# Designing a Nanobody Against a Chagasin-Domain Protein

The target is a proteinase inhibitor I42 chagasin domain-containing protein from Flavobacteriaceae. Its binding site spans strands and adjoining loops, where hydrophobic side chains lie among polar and charged ones. The binder is a nanobody (VHH) of 125 residues.

Target sequence: MLSIGLVTIGCGRPITKNDNGRIIELSEDDVFTIKLKEPVQSEYEWSIVSKNNHIKLTEPIIRNDTDISTEFTFEFKTVGTGEDFLKLVYTNGPFIKDSFELRVIVGTIGRIEANER

Starting nanobody sequence: QVQLVESGGGLVQAGGSLRLACIASGRTDSIFITAWFRQAPGKEREFVAAINLELDKTYYGESVKGRFTISRDNAKNTVYLQMNRLKPEDTAVYFCAATDLWIASVRLPNRYGFWGQGTQVTVSS

Every structure and binding outcome here is computed, and none comes from measurement. Residues are numbered sequentially along each chain, not by an antibody scheme.

At the start, the nanobody's CDR1 loop meets target K51, and CDR2 reaches target K51, E59 and P60. CDR3 lies against target E45, I48 and V49 and extends to L57, I61 and N92. Each design is made from the best one so far, called the incumbent, and compared with it.

## 1. Position 31

The first mutation is I to L at position 31 in CDR1, where the isoleucine backbone hydrogen-bonds to target K51. The variant's predicted binding is stronger than that of the starting nanobody, and it becomes the incumbent.

L31 makes the same backbone bond, so the contacts do not explain the gain.

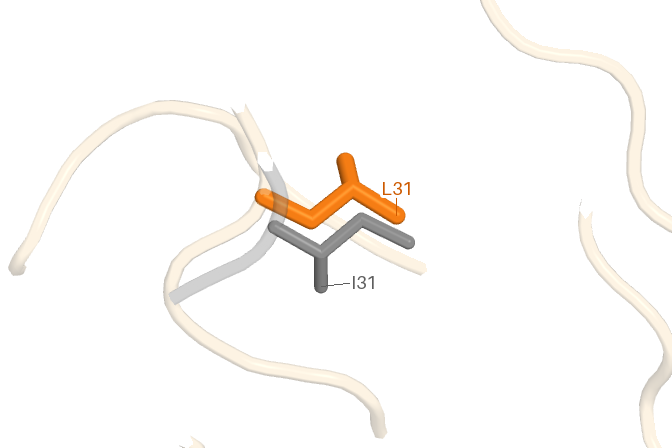
I to L at position 31, with the old side chain gray and the new one orange; target residues, blue in other close-ups, are too distant to be drawn. Each close-up shows one of several predicted models, with close polar atoms joined by dashes; the text counts only contacts that most of the models share.

## 2. Positions 29, 31 and 105

This design combines D to Y at position 29 and L to S at position 31, both in CDR1, with S to T at position 105 in CDR3. The backbones of D29 and L31 hydrogen-bond to target K51, while S105 bonds to target E45 through backbone and side chain. Prediction places the design far below the incumbent, which stays.

T105 keeps the bonds to E45 and adds one to target R63. However, Y29 and S31 make no steady contact, and binder F32 and E54 also lose their hold on target K51. This suggests a displaced CDR1, although no mutation can be blamed individually.

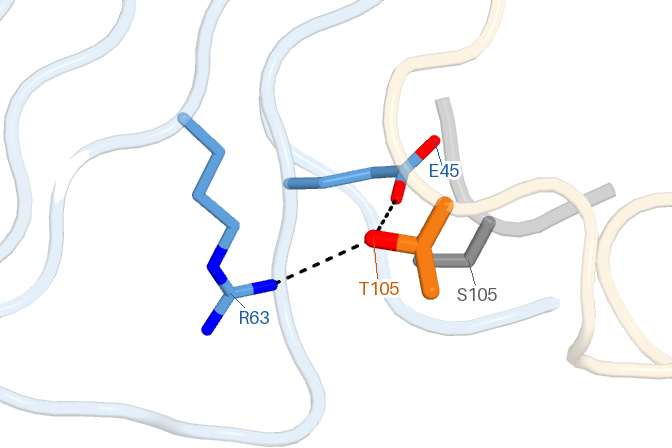
S to T at position 105, with target E45 and R63.

## 3. Positions 55, 102 and 103

The mutations are L to R at position 55 in CDR2, with W to M at position 102 and I to R at position 103 in CDR3. L55 grazes target L57, E59 and P60, and I103 rests against target E45. W102 pairs its backbone with that of target I48 and lies against target I48, L57 and I61. With these mutations in place, the binder is predicted to underperform the incumbent by a wide margin, and none is kept.

R103 forms a salt bridge with target E45 and hydrogen bonds to target S47 and T91, while R55 settles against target E59 and P60. Yet M102 misses target I61, and binder S105 loses its side-chain bond to E45. One possibility is that R103 competes with the glutamate's existing partners.

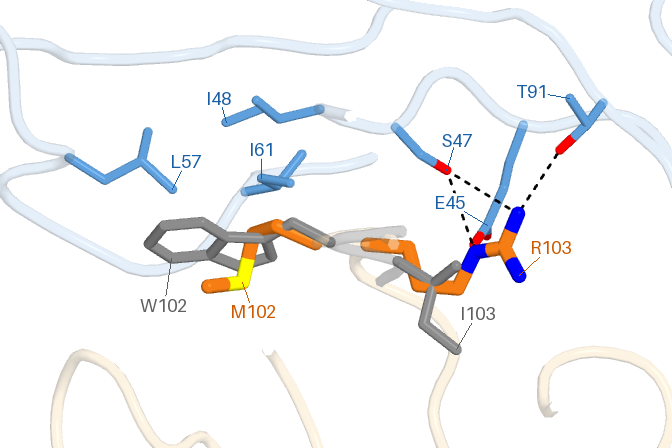
W to M at position 102 and I to R at position 103, with target E45, S47, I48, L57, I61 and T91.

## 4. Position 102

Here W to K at position 102 is made alone, replacing the ring that meets target I48, L57 and I61. Modelled engagement of the target wanes, and the incumbent stays.

K102 keeps the backbone bond and the packing with I48 and L57, but not I61. Binder D29, L31 and F32 lose contact with target K51, and the like-charged binder R27 comes close to it. A positive charge is probably costly against this hydrophobic patch and may shift the binder's seating.

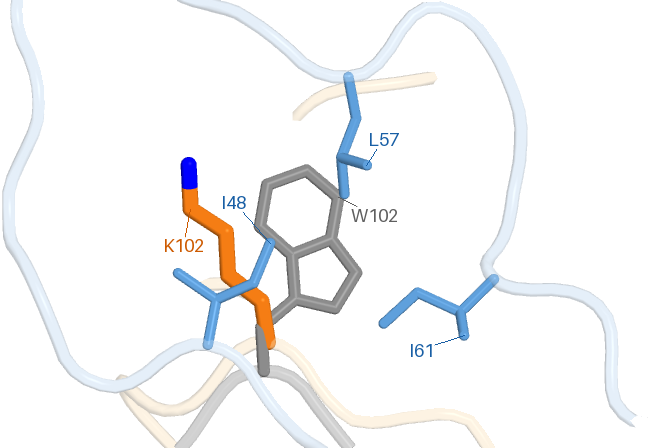
W to K at position 102, with target I48, L57 and I61.

## 5. Positions 100, 102 and 103

CDR3 receives D to M at position 100, W to L at position 102 and I to N at position 103. D100 brushes target I48 and V49, W102 covers the patch around target I48, and I103 leans on target E45. The combination is classed as sharply reducing predicted affinity and is discarded.

No reliable bound arrangement emerges, so there are no new contacts to interpret and no way to apportion the loss.

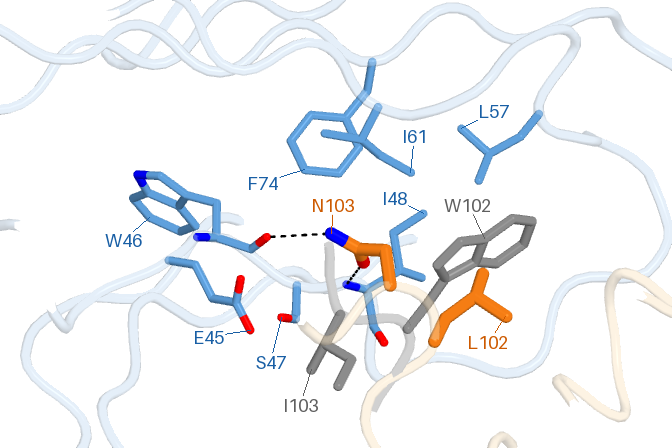
I to N at position 103 and W to L at position 102, with target residues including E45, I48, L57 and I61.

## 6. Positions 30, 57 and 100

Each loop changes: S to L at position 30 in CDR1, K to T at position 57 in CDR2, and D to A at position 100 in CDR3. S30 lightly touches target K51, K57 lies against target P60, and D100 skims target I48 and V49. Carrying these mutations, the binder is improved in predicted binding and becomes the incumbent.

L30 and A100 remain marginal contacts, and T57 has no steady partner, so the contacts offer no explanation. Removing a charge near hydrophobic target residues might help, but the mutations' contributions cannot be separated.

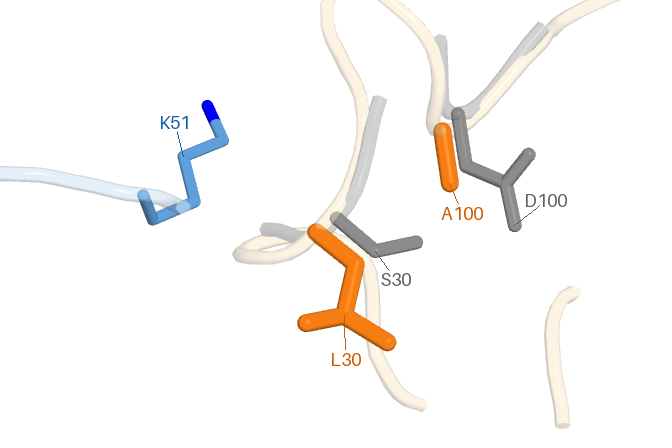
D to A at position 100 and S to L at position 30, with target K51.

## 7. Position 30

The mutation L to I at position 30 alters a CDR1 residue that only grazes target K51. The variant's computed binding is on par with that of the incumbent, and L30 stays.

I30 touches K51 just as lightly. Side-chain branching seems to matter little at this edge of the interface.

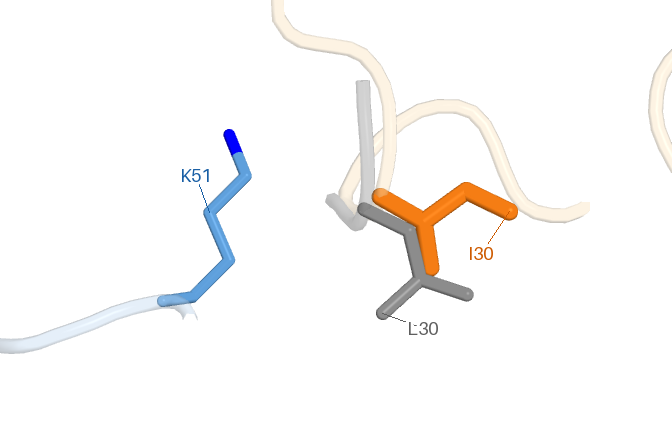
L to I at position 30, with target K51.

## 8. Position 105

The mutation S to R at position 105 replaces the CDR3 serine whose backbone and hydroxyl both bond to target E45. The calculation places it below the incumbent, and S105 stays.

R105 retains the backbone bond, lies against E45 and bonds to the backbone of target S42. It lacks the side-chain bond to E45, however, and brings its charge near target R63. The lost bond and the repulsion probably outweigh the additions.

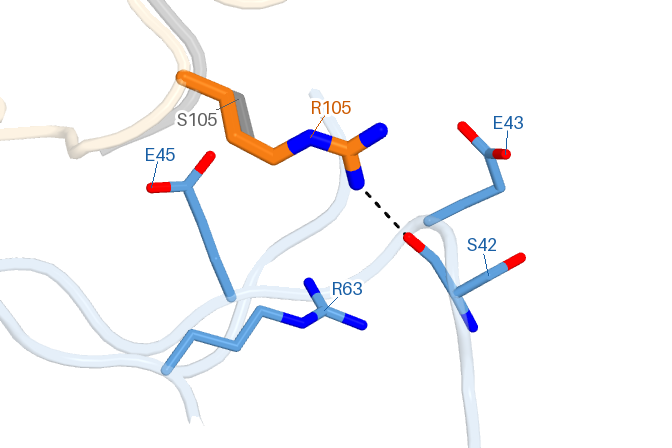
S to R at position 105, with target S42, E43, E45 and R63.

## 9. Position 110

Further along CDR3, N to S at position 110 changes a residue that hydrogen-bonds to target N92. With serine in place, the binder is expected to underperform the incumbent, so N110 is retained.

S110 merely brushes target G93. Although polar, serine is probably too short to reach N92.

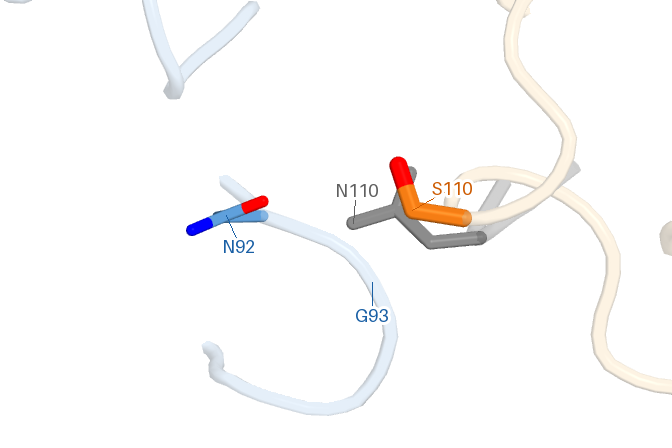
N to S at position 110, with target N92 and G93.

## 10. Position 32

In CDR1, F to I at position 32 replaces a ring that rests on target V49, S50 and K51. Predicted engagement of the target falls steeply, and F32 stays.

I32 has no steady contact. Target K51 loses its bonds to the backbones of binder D29 and L31 and its salt bridge with binder E54, although binder L55 and T57 gain packing against target P60. The ring plausibly positions the loops around K51 in a way the smaller, branched isoleucine cannot.

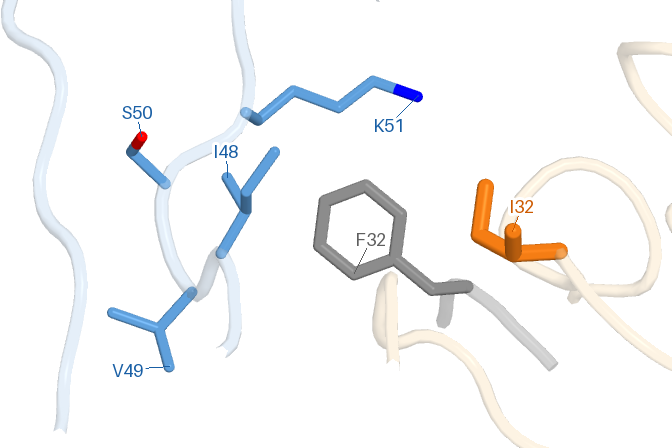
F to I at position 32, with target I48, V49, S50 and K51.

## 11. Position 101

The mutation L to I at position 101 changes a CDR3 leucine that sits against target V49 and V89. It is classed as greatly reducing computed affinity and is not kept.

I101 reaches V49 but not V89, and binder F32 loses its own contact with V49, while binder L55 gains one with target P60. Because leucine and isoleucine are similarly hydrophobic isomers, shape is the likely cause.

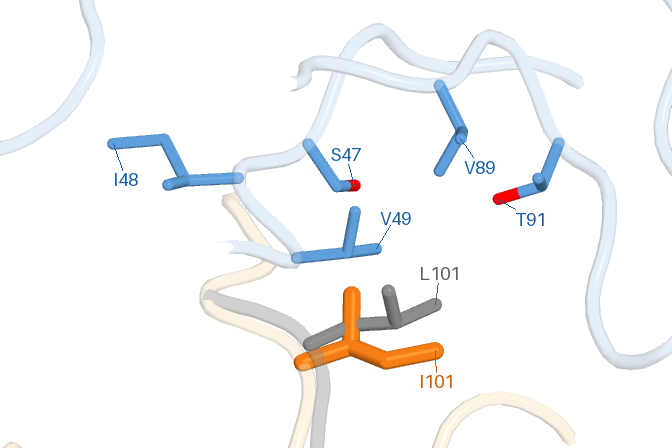
L to I at position 101, with target S47, I48, V49, V89 and T91.

## 12. Position 32

The mutation F to M at position 32 puts a flexible chain where the ring meets target V49, S50 and K51. Carrying it, the binder is severely impaired in modelled binding, and the incumbent stays.

M32 packs against K51 alone, and binder L101 loses target V89. Hydrophobicity apparently cannot substitute for the ring's broad, flat surface.

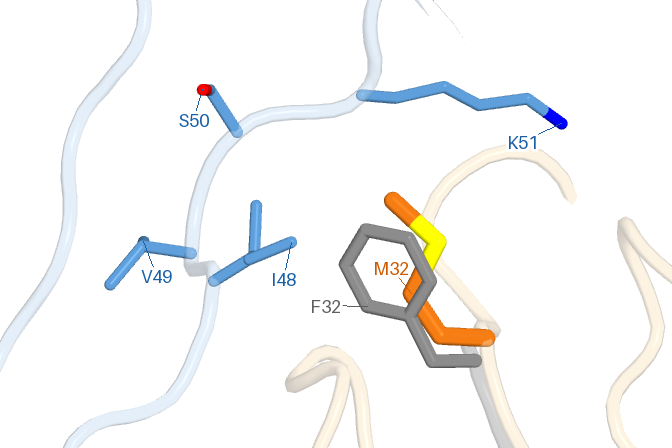
F to M at position 32, with target I48, V49, S50 and K51.

## 13. Position 32

The mutation F to Y at position 32 adds a hydroxyl to the ring lying on target V49, S50 and K51. This variant's predicted binding is weaker than that of the incumbent, and F32 remains.

Y32 stays against K51 and hydrogen-bonds to the S50 backbone, but gives up packing with V49 and S50. The loss is smaller than with isoleucine or methionine, suggesting that the ring helps while the hydroxyl disturbs its fit.

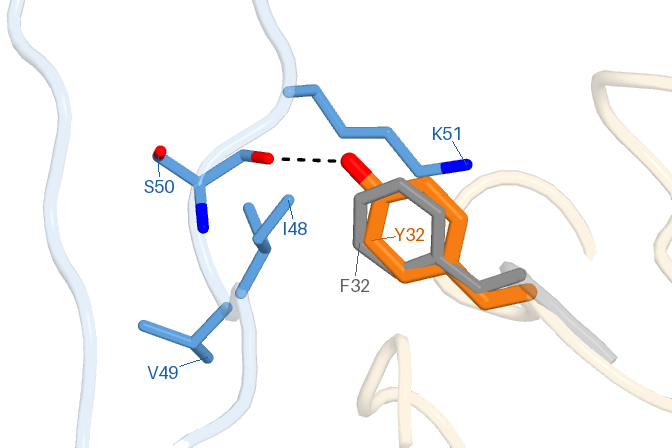
F to Y at position 32, with target I48, V49, S50 and K51.

## 14. Position 102

The next mutation is W to Q at position 102 in CDR3. In this incumbent, W102 bonds backbone to backbone with target I48 and lies against target I48 and L57. Computed engagement of the target intensifies, and the variant becomes the incumbent.

Q102 preserves those contacts. Binder L55 gains packing against target L57, T58 and P60, while binder I103 leaves target E45. A smaller side chain may let CDR2 settle closer, and glutamine does so without lysine's charge. Methionine and leucine were tried only alongside other mutations, so their own effects remain unknown.

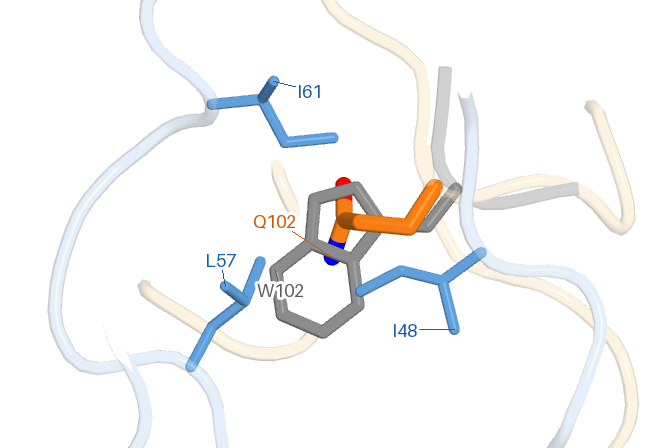
W to Q at position 102, with target I48, L57 and I61.

## 15. Position 29

The mutation D to S at position 29 removes the charge from a CDR1 residue whose backbone bonds to target K51. Prediction places it level with the incumbent, and D29 stays.

S29 makes the same bond, suggesting that the backbone matters more here than the charge.

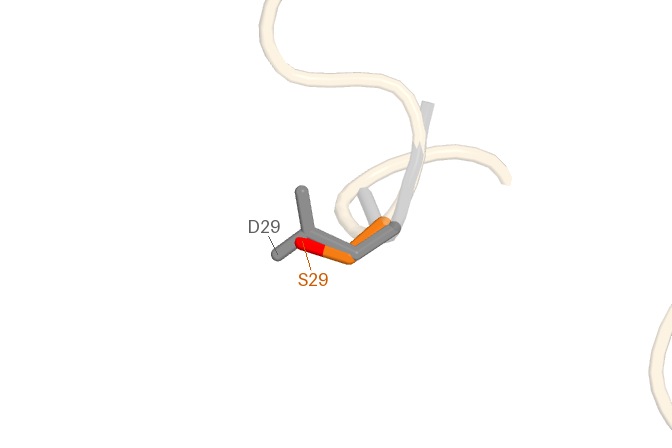
D to S at position 29, with no target residue near enough to be drawn.

## 16. Position 54

In CDR2, E to D at position 54 shortens the side chain that forms a salt bridge with target K51. With aspartate in place, the binder is predicted to match the incumbent, and E54 stays.

D54 keeps the salt bridge, probably because the flexible lysine can meet either acid.

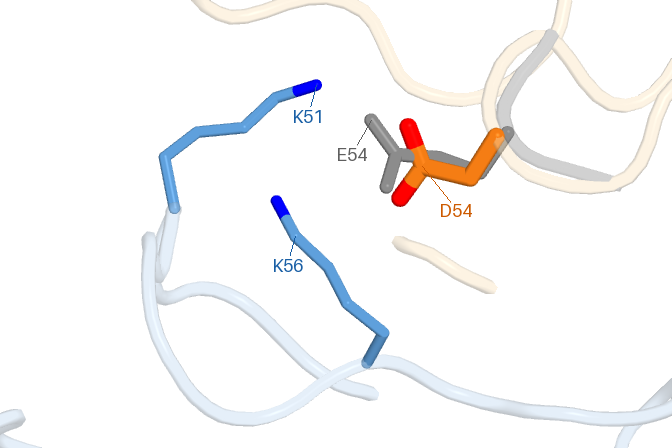
E to D at position 54, with target K51 and K56.

## The resulting nanobody

The best overall is design 14, predicted to bind far better than the starting nanobody and with a confidently modelled interface. It carries S to L at position 30, I to L at position 31, K to T at position 57, D to A at position 100 and W to Q at position 102.

Final sequence: QVQLVESGGGLVQAGGSLRLACIASGRTDLLFITAWFRQAPGKEREFVAAINLELDTTYYGESVKGRFTISRDNAKNTVYLQMNRLKPEDTAVYFCAATALQIASVRLPNRYGFWGQGTQVTVSS

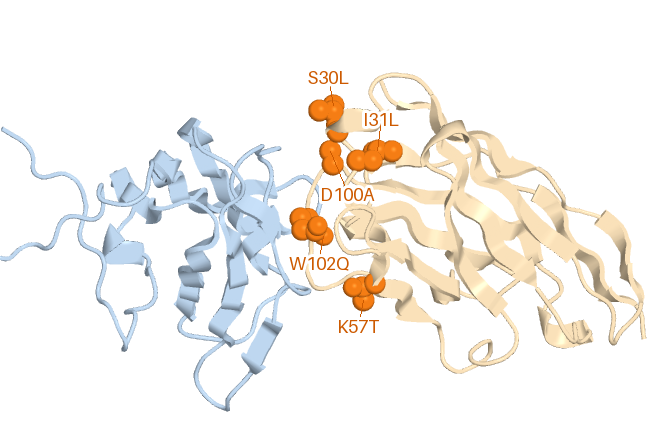
The whole final complex, with the target pale blue, the binder pale orange and the side chains that differ from the start as orange spheres.

## What this target wants from a binder

Around target K51, the predictions favor phenylalanine at binder position 32, backbone hydrogen bonds from positions 29 and 31, and either acid at position 54. Leucine is preferred to isoleucine at position 31, while position 29 accepts aspartate or serine.

On the hydrophobic surface, they favor leucine at binder position 101, beside target V49 and V89, and neutral glutamine at position 102, paired with the backbone of target I48. Binder L55 packs alongside, from target L57 to P60. Binder L30, T57 and A100 are supported only as a group.

At the polar end, they favor the small hydroxyl of binder S105 for target E45 and the amide of binder N110 for target N92. Binder R111 contacts both target residues but is never varied.

The predictions argue against replacing binder F32, changing the branching of L101, shortening N110, or placing a positive charge at position 102 or 105. Added hydrogen bonds do not compensate in designs that lose the existing fit around target E45 or K51.